The target is a putative pre-16S rRNA nuclease from bacteria.

Target sequence: MGDLGRVMALDVGDARIGVAFSDPLRVIASPHGVVKAAPRAVALAELKRMAAEREAVLVVAGLPLESSGDEGPQAAKVRAFMEEFSREIPLPVVLQDERLTTVSAERVLISANMRRENRRGVVDKVAAAHILQAWLDRAASRRAAAE

Starting nanobody binder, numbered sequentially: EVQLVESGGGLVQAGDSLRLSCTASGRTFGIVLAAWFRQAPGKEREFVSVIIRSANFPDYADSVRGRFSISADSAKNTVYLQMNSLKPEDTAVYYCAVDTSGIITTWDEPSQYDHWGQGTQVTVSS

In silico complex, binder last:
């Protein structure tokens, strides 16, 4: 009953990691929190705790590819972090191409509407929610197209 | 080290059903993604279906969506592909594949997968 399980999403940055979760039925993504990215061991321990408390079954992380589709320096950092995450935390990780979302545009709009010091954590966790919502919407759309 | 054995292939008529099985043995911890690919003579290996086991999250190629169903039995370390309404175009060797890395980028590409079975032949006559 009820039984699909929550999806956790991460917006991995150099200083901070934005966190979002879906509901258990995987319909709505909601911002959850922000974790300091360093020290890495502390960040991973905190993310492990969050995932366990919410009973996440899957992690989606945004992959900021260059417009060409190549991995630039930022995408490589995200991949390296998520590879270490995968070794420490027994959850499958999907790397979501951010070019398939509106997350870059949304970050700009959110930042423009807030004071600088208030923007840091809010932008990160809202970006994580946008990444997750795009992924959830695509999955639902593919299911509808089948029948 | 993971070993995959497919079974359940055979010769059937168009419209028939067939269920393929893929059983994993060895170090099966860490298998989170399991998929079926198929290869017809002279063609490239193509994606058929995938499941993210822990999330019970299936997906399908458009050519089989609505006809094929993937499922997993974790207690038996087995993944199934139920193939209904088979067509001659479904004739191929079917391969089971798994990913043990835990990082999923392109689940519909063969390069995602690090372990493969030997394949089982499915032949659909008209």
């Amino acid at each position: 009953m009820g039984d699909l399980g929550r999806v956790m999403a991460l917006d991995v940055g150099d200083a901070r990691i934005g966190v979002a979760f879906s509901d258990p039925l995987r319909v709505i993504a909601s911002p959850h929190g922000v974790v300091k990215a360093a020290p890495r061991a502390v960040a991973l321990a905190e993310l492990k705790r969050m995932a366990a408390e919410r009973e996440a079954v899957l992690v989606v992380a945004g992959l900021p590819l260059e417009s060409s589709g190549d991995e630039g320096p930022q995408a490589a950092k995200v991949r390296a972090f998520m590879e270490e995450f995968s070794r420490e935390i027994p959850l499958p990780v999907v790397l979501q191409d951010e070019r398939l979302t509106t997350v870059s545009a949304e970050r700009v709009l959110i930042s423009a509407n807030m004071r600088r010091e208030n923007r840091r954590g809010v932008v990160d966790k809202v970006a994580a929610a946008h990444i997750l919502q795009a992924w959830l919407d695509r999955a639902a759309s593919r299911r509808a197209a089948a029948e | 080290e993971v070993q995959l054995v497919e079974s359940g292939g055979g010769l059937v008529q168009a419209g028939d059903s067939l269920r393929l099985s893929c059983t994993a043995s060895g170090r099966t911890f860490g298998i989170v993604l399991a998929a079926w690919f198929r290869q017809a003579p002279g063609k490239e290996r193509e994606f058929v279906s995938v499941i993210i086991r822990s999330a019970n999250f299936p997906d399908y190629a458009d050519s089989v969506r609505g006809r094929f169903s993937i499922s997993a039995d974790s207690a038996k370390n087995t993944v199934y592909l139920q193939m209904n309404s088979l067509k001659p175009e479904d004739t191929a060797v079917y391969y089971c594949a798994v990913d043990t890395s835990g990082i999923i980028t392109t689940w519909d590409e063969p390069s995602q997968y690090d372990h493969w079975g030997q394949g089982t032949q499915v032949t659909v006559s008209s």

Every structure and binding verdict here is computed, not measured.

Do p.Phe57Tyr, p.Ser101Ile, p.Gly102Thr and p.Ile104Glu together loosen the starting binder's modelled hold on the target?

Prediction: Yes, greatly. In the starting design, our first baseline, binder Gly102 and Ile104 in CDR3 hydrogen-bond backbone to backbone with the target strand carrying Val93 and Leu95. Binder Phe57 in CDR2 rests against target Trp135 and Ala139. The mutant cannot be placed reliably. A charge beside that hydrophobic strand may be costly, but no mutation is tested alone.

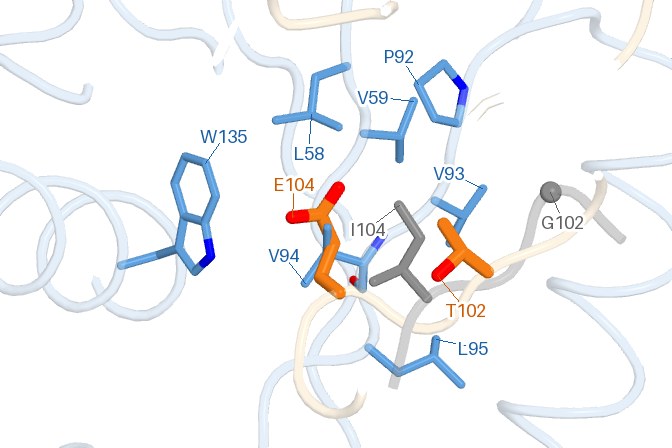
Mutations p.Ile104Glu and p.Gly102Thr are overlaid on the baseline pose near target Val93, Val94 and Leu95, with old side chains gray, new ones orange and target residues blue. The close-ups each come from a single predicted structure, whose polar contacts are dashed; the description keeps to bonds found in a majority of the models.

How does a mutant with p.Ile52Val, p.Phe57Ser and p.Ile104Tyr compare with the baseline?

Prediction: It probably performs far worse. Binder Ile52 normally meets target Leu58 and Pro92, and binder Ile104 lies against target Val94. Shrinking two hydrophobic side chains while enlarging a third may spoil the fit, though there is no trustworthy pose to check.

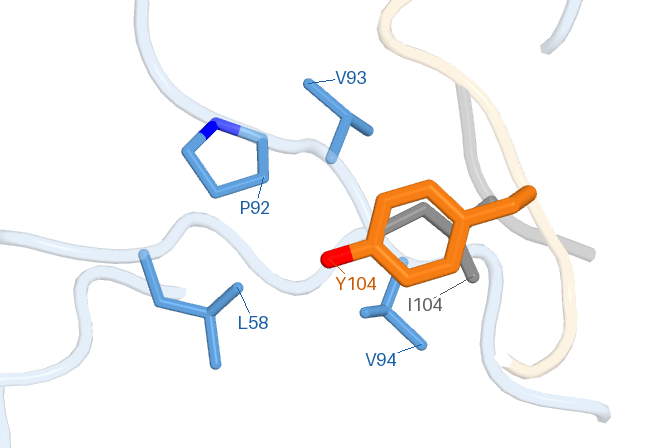
Mutation p.Ile104Tyr is shown with target Leu58, Pro92, Val93 and Val94.

Is p.Gly102Arg likely to hurt the interaction?

Prediction: No, it should help. The arginine keeps the backbone bond to target Val93, adds a hydrogen bond to the backbone of target Ser86 and leans on target Pro90. Its long side chain apparently reaches surface that glycine cannot. This mutant becomes the baseline.

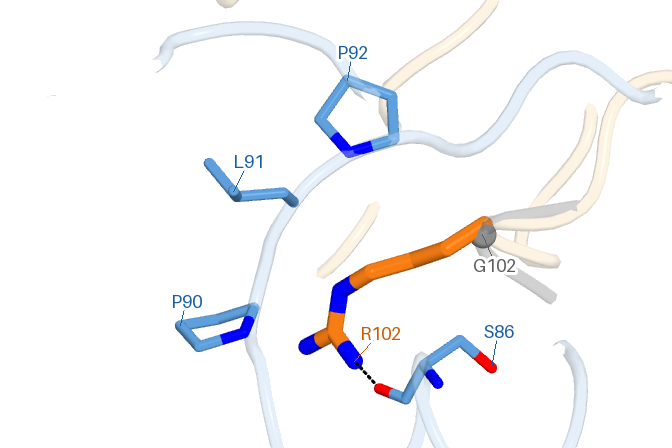
Mutation p.Gly102Arg is shown with target Ser86 and Pro90.

Are p.Ala34Thr, p.Thr105Asp, p.Thr106Ser and p.Pro110Leu bad news for predicted binding?

Prediction: No, neither good nor bad. Binder Asp105 gains a salt bridge to target Arg79, while the other three positions make no lasting target contact before or after. The new charge pair brings no clear net gain, and the baseline stays.

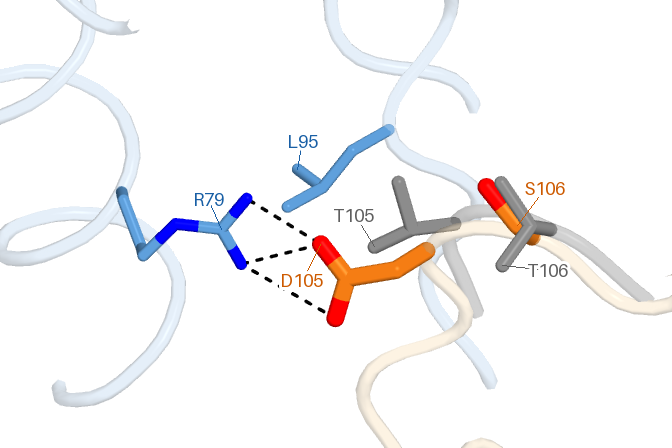
Mutations p.Thr105Asp and p.Thr106Ser appear with target Arg79 and Leu95.

Does p.Phe57Val strengthen or weaken the modelled complex?

Prediction: It does neither appreciably. The binder's valine still touches target Trp135 but gives up target Ala139, and binder Arg65 loses contact with target Arg142. A smaller hydrophobic side chain seems sufficient here. The baseline keeps phenylalanine.

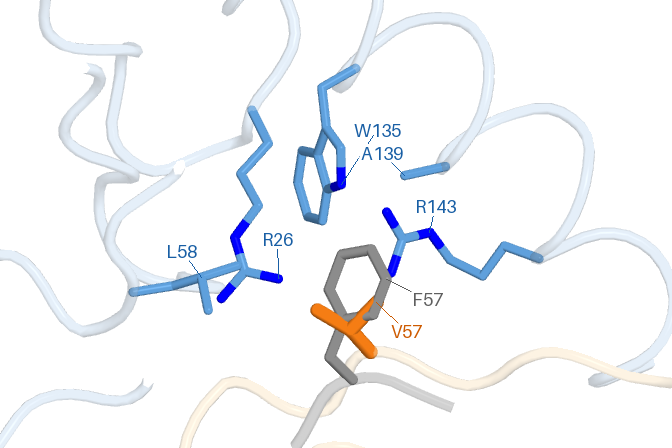
Mutation p.Phe57Val is shown with target Trp135 and Ala139.

Does p.Asp59Thr reduce the binder's predicted affinity?

Prediction: Yes, sharply. Threonine at this CDR2 position still lies against target Arg142 but cannot form the aspartate's salt bridge. New contacts from binder Phe57 to target Arg26 and Leu58 do not compensate, which suggests that the negative charge matters.

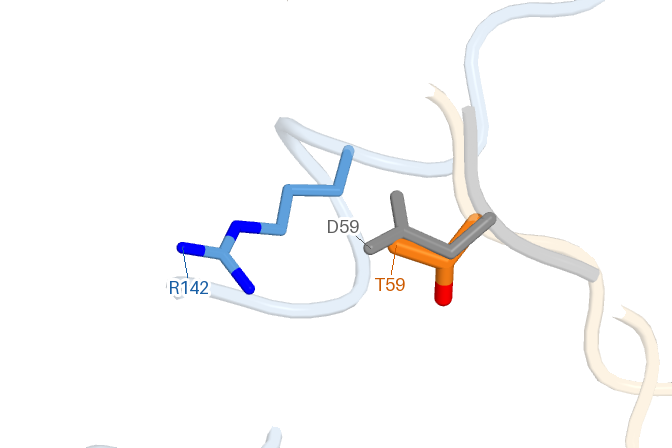
Mutation p.Asp59Thr is shown with target Arg142.

Does p.Gly30Ser loosen the modelled hold on the target?

Prediction: No, the hold is about the same. Neither residue at this CDR1 position touches the target consistently, so there is probably little to gain or lose. The baseline is unchanged.

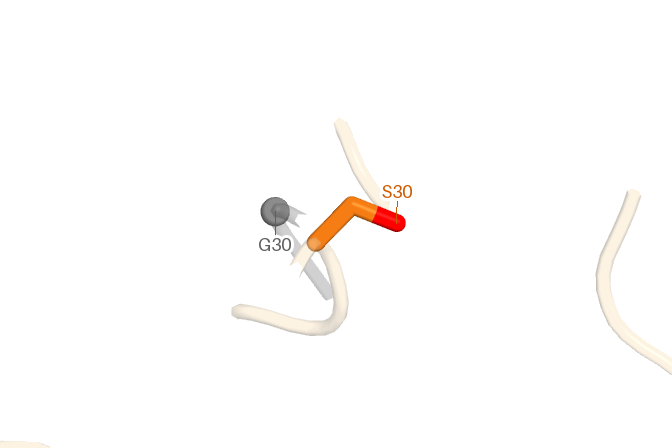
Mutation p.Gly30Ser has no target residue near enough to draw.

How do p.Ile103Leu, p.Ile104Ser and p.Thr105Ala together fare against the baseline?

Prediction: They probably fall far short. Binder Ile103 nestles between a target helix (Met82, Glu83, Ser86) and the target strand (Val93, Leu95). The mutant has no dependable pose. Altered branching at 103 and lost hydrophobic bulk at 104 are plausible causes, but the three mutations cannot be separated.

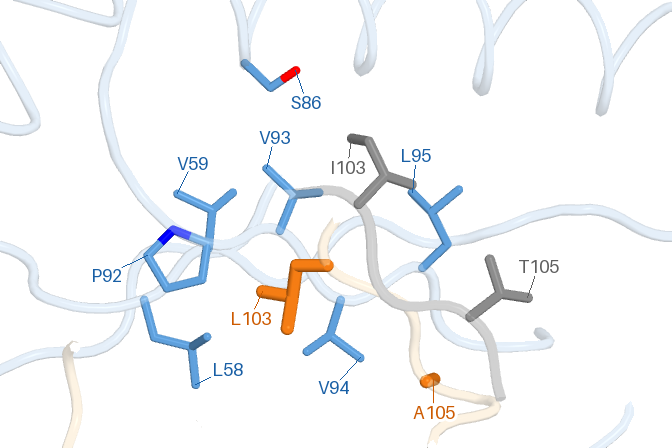
Mutations p.Ile103Leu and p.Thr105Ala are overlaid on the baseline pose near target Ser86, Val93 and Leu95.

Are p.Ala55Pro, p.Arg102Glu and p.Ile103Met likely to hurt the interaction?

Prediction: Yes, they likely hurt it badly. In the baseline, binder Ala55 hydrogen-bonds through its backbone to target Arg26 and touches target Val57 and Leu58. Proline constrains that backbone, glutamate reverses the charge at 102, and methionine reshapes the closely packed 103. With the mutant's placement uncertain, any could be responsible.

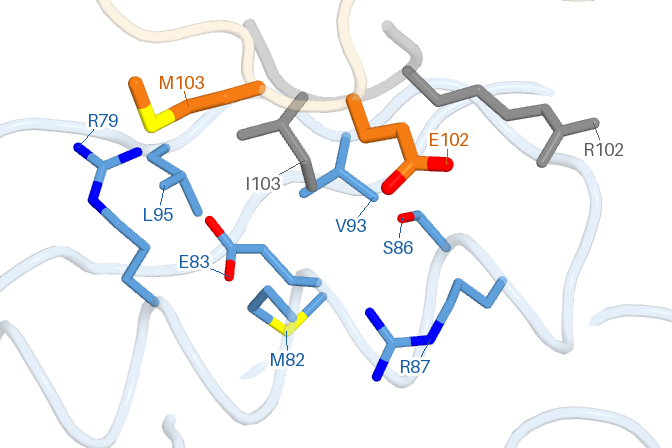
Mutations p.Ile103Met and p.Arg102Glu are overlaid on the baseline pose near target Met82, Glu83 and Ser86.

Is p.Thr105Asp on its own bad news for predicted binding?

Prediction: Yes, it is bad news. Binder Thr105 only grazes target Arg79 and Leu95, whereas aspartate forms a salt bridge with that arginine. The contacts do not explain the decline, a reminder that an added salt bridge guarantees nothing.

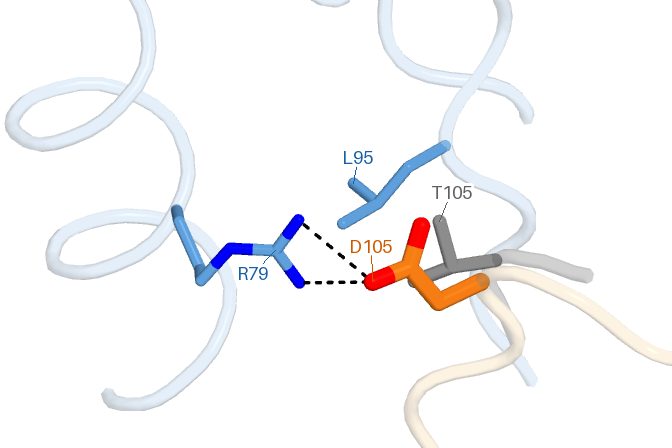
Mutation p.Thr105Asp is shown with target Arg79 and Leu95.

Do p.Asn56Tyr, p.Arg102Lys, p.Ile104Leu and p.Thr105Leu strengthen or weaken the modelled complex?

Prediction: They weaken it greatly. Binder Asn56 and Thr105 only brush the target in the baseline, while Arg102 and Ile104 pair with its strand. No reliable pose emerges. Even conservative replacements may disturb that pairing, although the two bulkier residues at 56 and 105 could also be at fault.

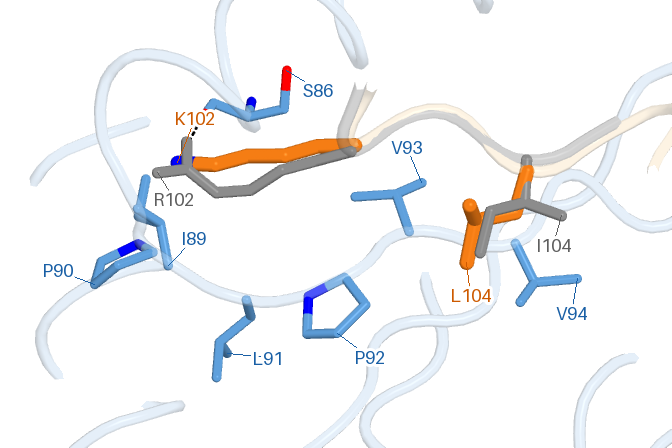
Mutations p.Arg102Lys and p.Ile104Leu appear with target Ser86, Pro90, Val93 and Val94.

Do p.Ala55Ile, p.Ile103Leu, p.Ile104Leu and p.Thr105Tyr reduce predicted affinity?

Prediction: Yes, by a wide margin. The mutant's contacts cannot be assigned with confidence. Isoleucine's beta branching favors an extended backbone, so two leucines may pair less well with the target strand. Crowding at binder positions 55 and 105 is another possibility.

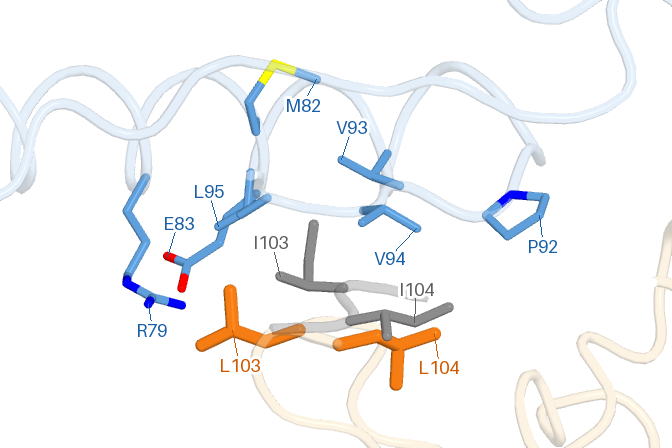
Mutations p.Ile103Leu and p.Ile104Leu are overlaid on the baseline pose near target Met82, Val93 and Val94.

Does p.Ile103Pro loosen the modelled hold?

Prediction: Yes, the hold is much reduced. Proline keeps most of the isoleucine's neighbors but loses target Ser86, and binder Arg102 loses its backbone bond to target Val93. The ring probably distorts the strand pairing. New contacts from binder Pro58 to target Arg143 and binder Thr105 to target Arg79 do not rescue it.

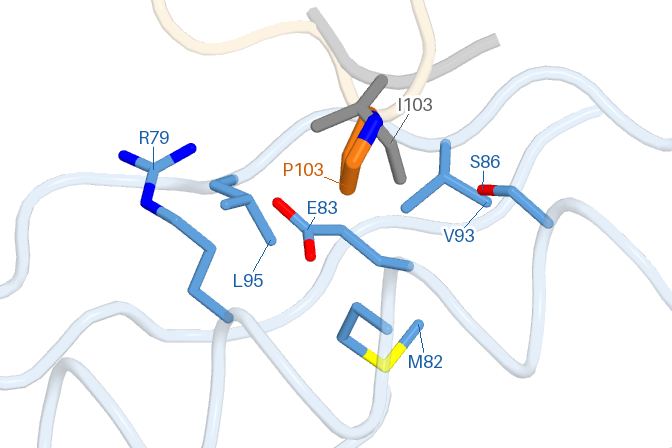
Mutation p.Ile103Pro is shown with target Met82, Glu83, Ser86, Val93 and Leu95.

How does a mutant with p.Phe29Ser, p.Pro58Thr, p.Thr105Asp and p.Pro110Leu compare with the baseline?

Prediction: It probably does better. Of the four new residues, only Asp105 steadily contacts the target, bridging to its Arg79. Elsewhere, binder Asn56 gains hydrogen bonds with target Leu4 and Arg26, while binder Ile52 and Phe57 lose target Leu58 and Ala139, respectively. Since p.Thr105Asp alone is unfavorable, its companions presumably matter, perhaps because removing Pro58 lets CDR2 resettle. All four enter the baseline.

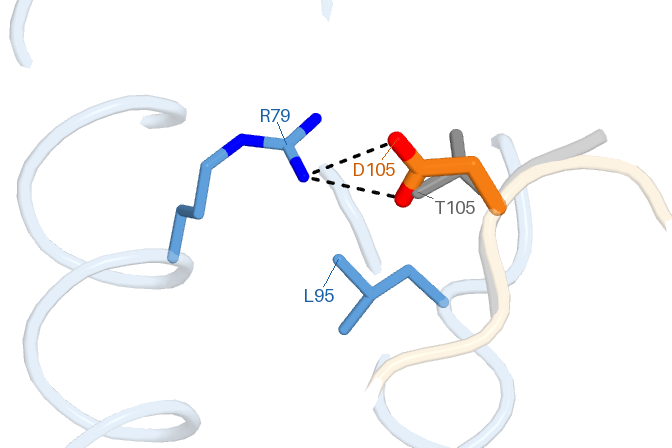
Mutation p.Thr105Asp appears with target Arg79 and Leu95.

Are p.Ala34Thr, p.Asp99Ser and p.Asp108Thr likely to hurt the interaction?

Prediction: No, they should help. None of these positions has a persistent target contact before or after. Binder Asn56 gains a hydrogen bond to the backbone of target Asp3, while binder Val32 and Tyr60 lose contacts with target Pro92 and Arg142, respectively. The benefit may be indirect, through loop shape or reduced negative charge. All three join the baseline.

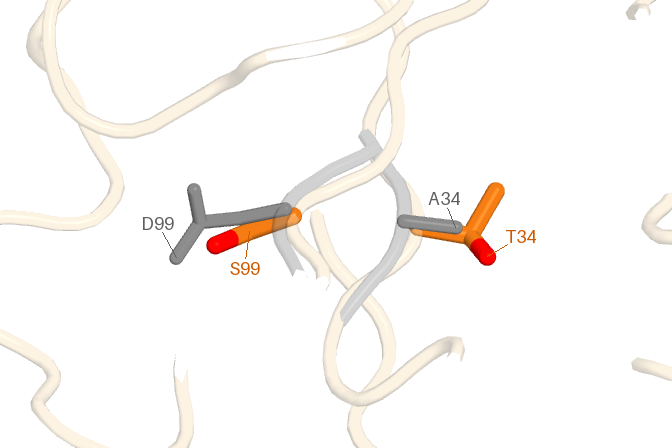
Mutations p.Ala34Thr and p.Asp99Ser have no target residue near enough to draw.

Are p.Asn56Asp, p.Arg102Pro and p.Trp107Glu bad news for predicted binding?

Prediction: Yes, they are. Binder Asp56 stays against the target's N-terminal loop but lacks the hydrogen bond to its Asp3. Binder Pro102 keeps the backbone bond to target Val93 but loses the bond to Ser86 and the contact with Pro90. Binder Glu107 gives up the tryptophan's contact with target Val94. Each loss may contribute.

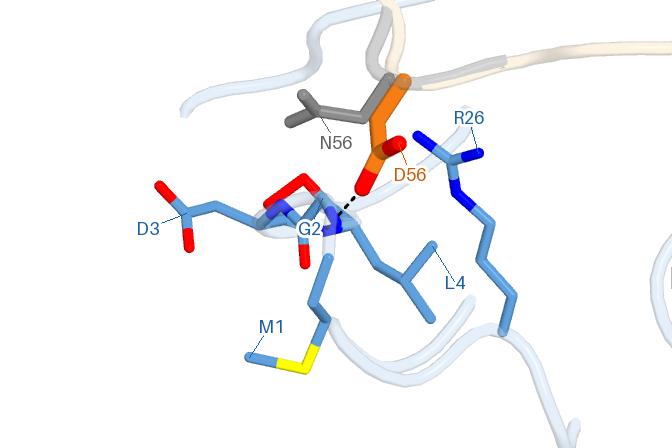
Mutation p.Asn56Asp is shown with target Gly2, Asp3, Leu4 and Arg26.

Do p.Ser54Tyr, p.Arg102Ala and p.Trp107Tyr reduce predicted affinity?

Prediction: Yes, steeply. Binder Ala102 retains only the backbone bond to target Val93, and binder Tyr107 leaves target Val94 and merely skims target Arg138. Binder position 54 remains marginal, and binder Asn56 loses its bond to target Asp3. Lost side-chain contacts at 102 and 107 are a plausible cause, though neither is isolated.

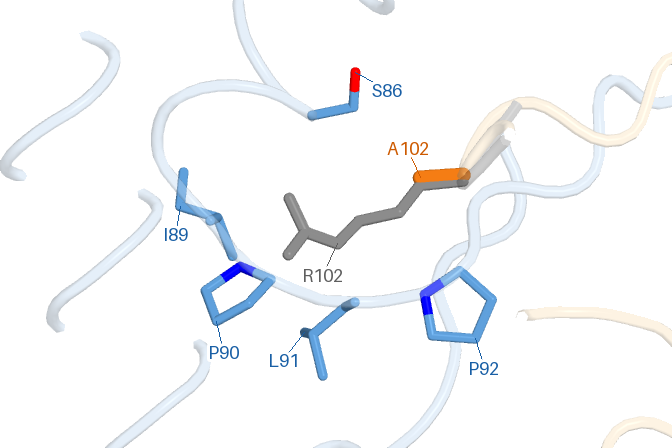
Mutation p.Arg102Ala is shown with target Ser86, Pro90 and Pro92.

The best design overall carries p.Phe29Ser, p.Ala34Thr, p.Pro58Thr, p.Asp99Ser, p.Gly102Arg, p.Thr105Asp, p.Asp108Thr and p.Pro110Leu, and is predicted to bind far better than the start.

Final sequence: EVQLVESGGGLVQAGDSLRLSCTASGRTSGIVLTAWFRQAPGKEREFVSVIIRSANFTDYADSVRGRFSISADSAKNTVYLQMNSLKPEDTAVYYCAVSTSRIIDTWTELSQYDHWGQGTQVTVSS

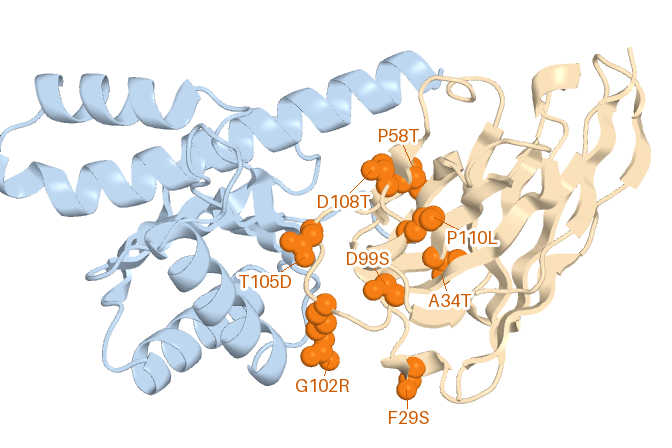
The final complex shows the target in pale blue and the binder in pale orange, with side chains that differ from the start as orange spheres.

What, then, does this target want? The predictions favor a CDR3 whose backbone pairs with the target strand from Val93 to Leu95. On the binder, that means arginine at 102 reaching target Ser86 and Pro90, isoleucine at 103 between helix and strand, and hydrophobic Ile104 and Trp107 against target Val94. The evidence for 104 and 107 comes only from combined mutations.

In CDR2, they favor a negative Asp59 facing target Arg142, and phenylalanine or valine at 57 beside target Trp135. The best design also keeps a small Ala55 and a polar Asn56 by target Arg26, with the asparagine hydrogen-bonding to the target's N-terminal loop.

They disfavor proline at binder 103, loss of the charge at 59, and every tested combination that replaces Ile103 or Ile104. Binder Asp105 is disfavored alone despite its salt bridge, whereas groups of mutations outside the contact surface can improve predicted binding.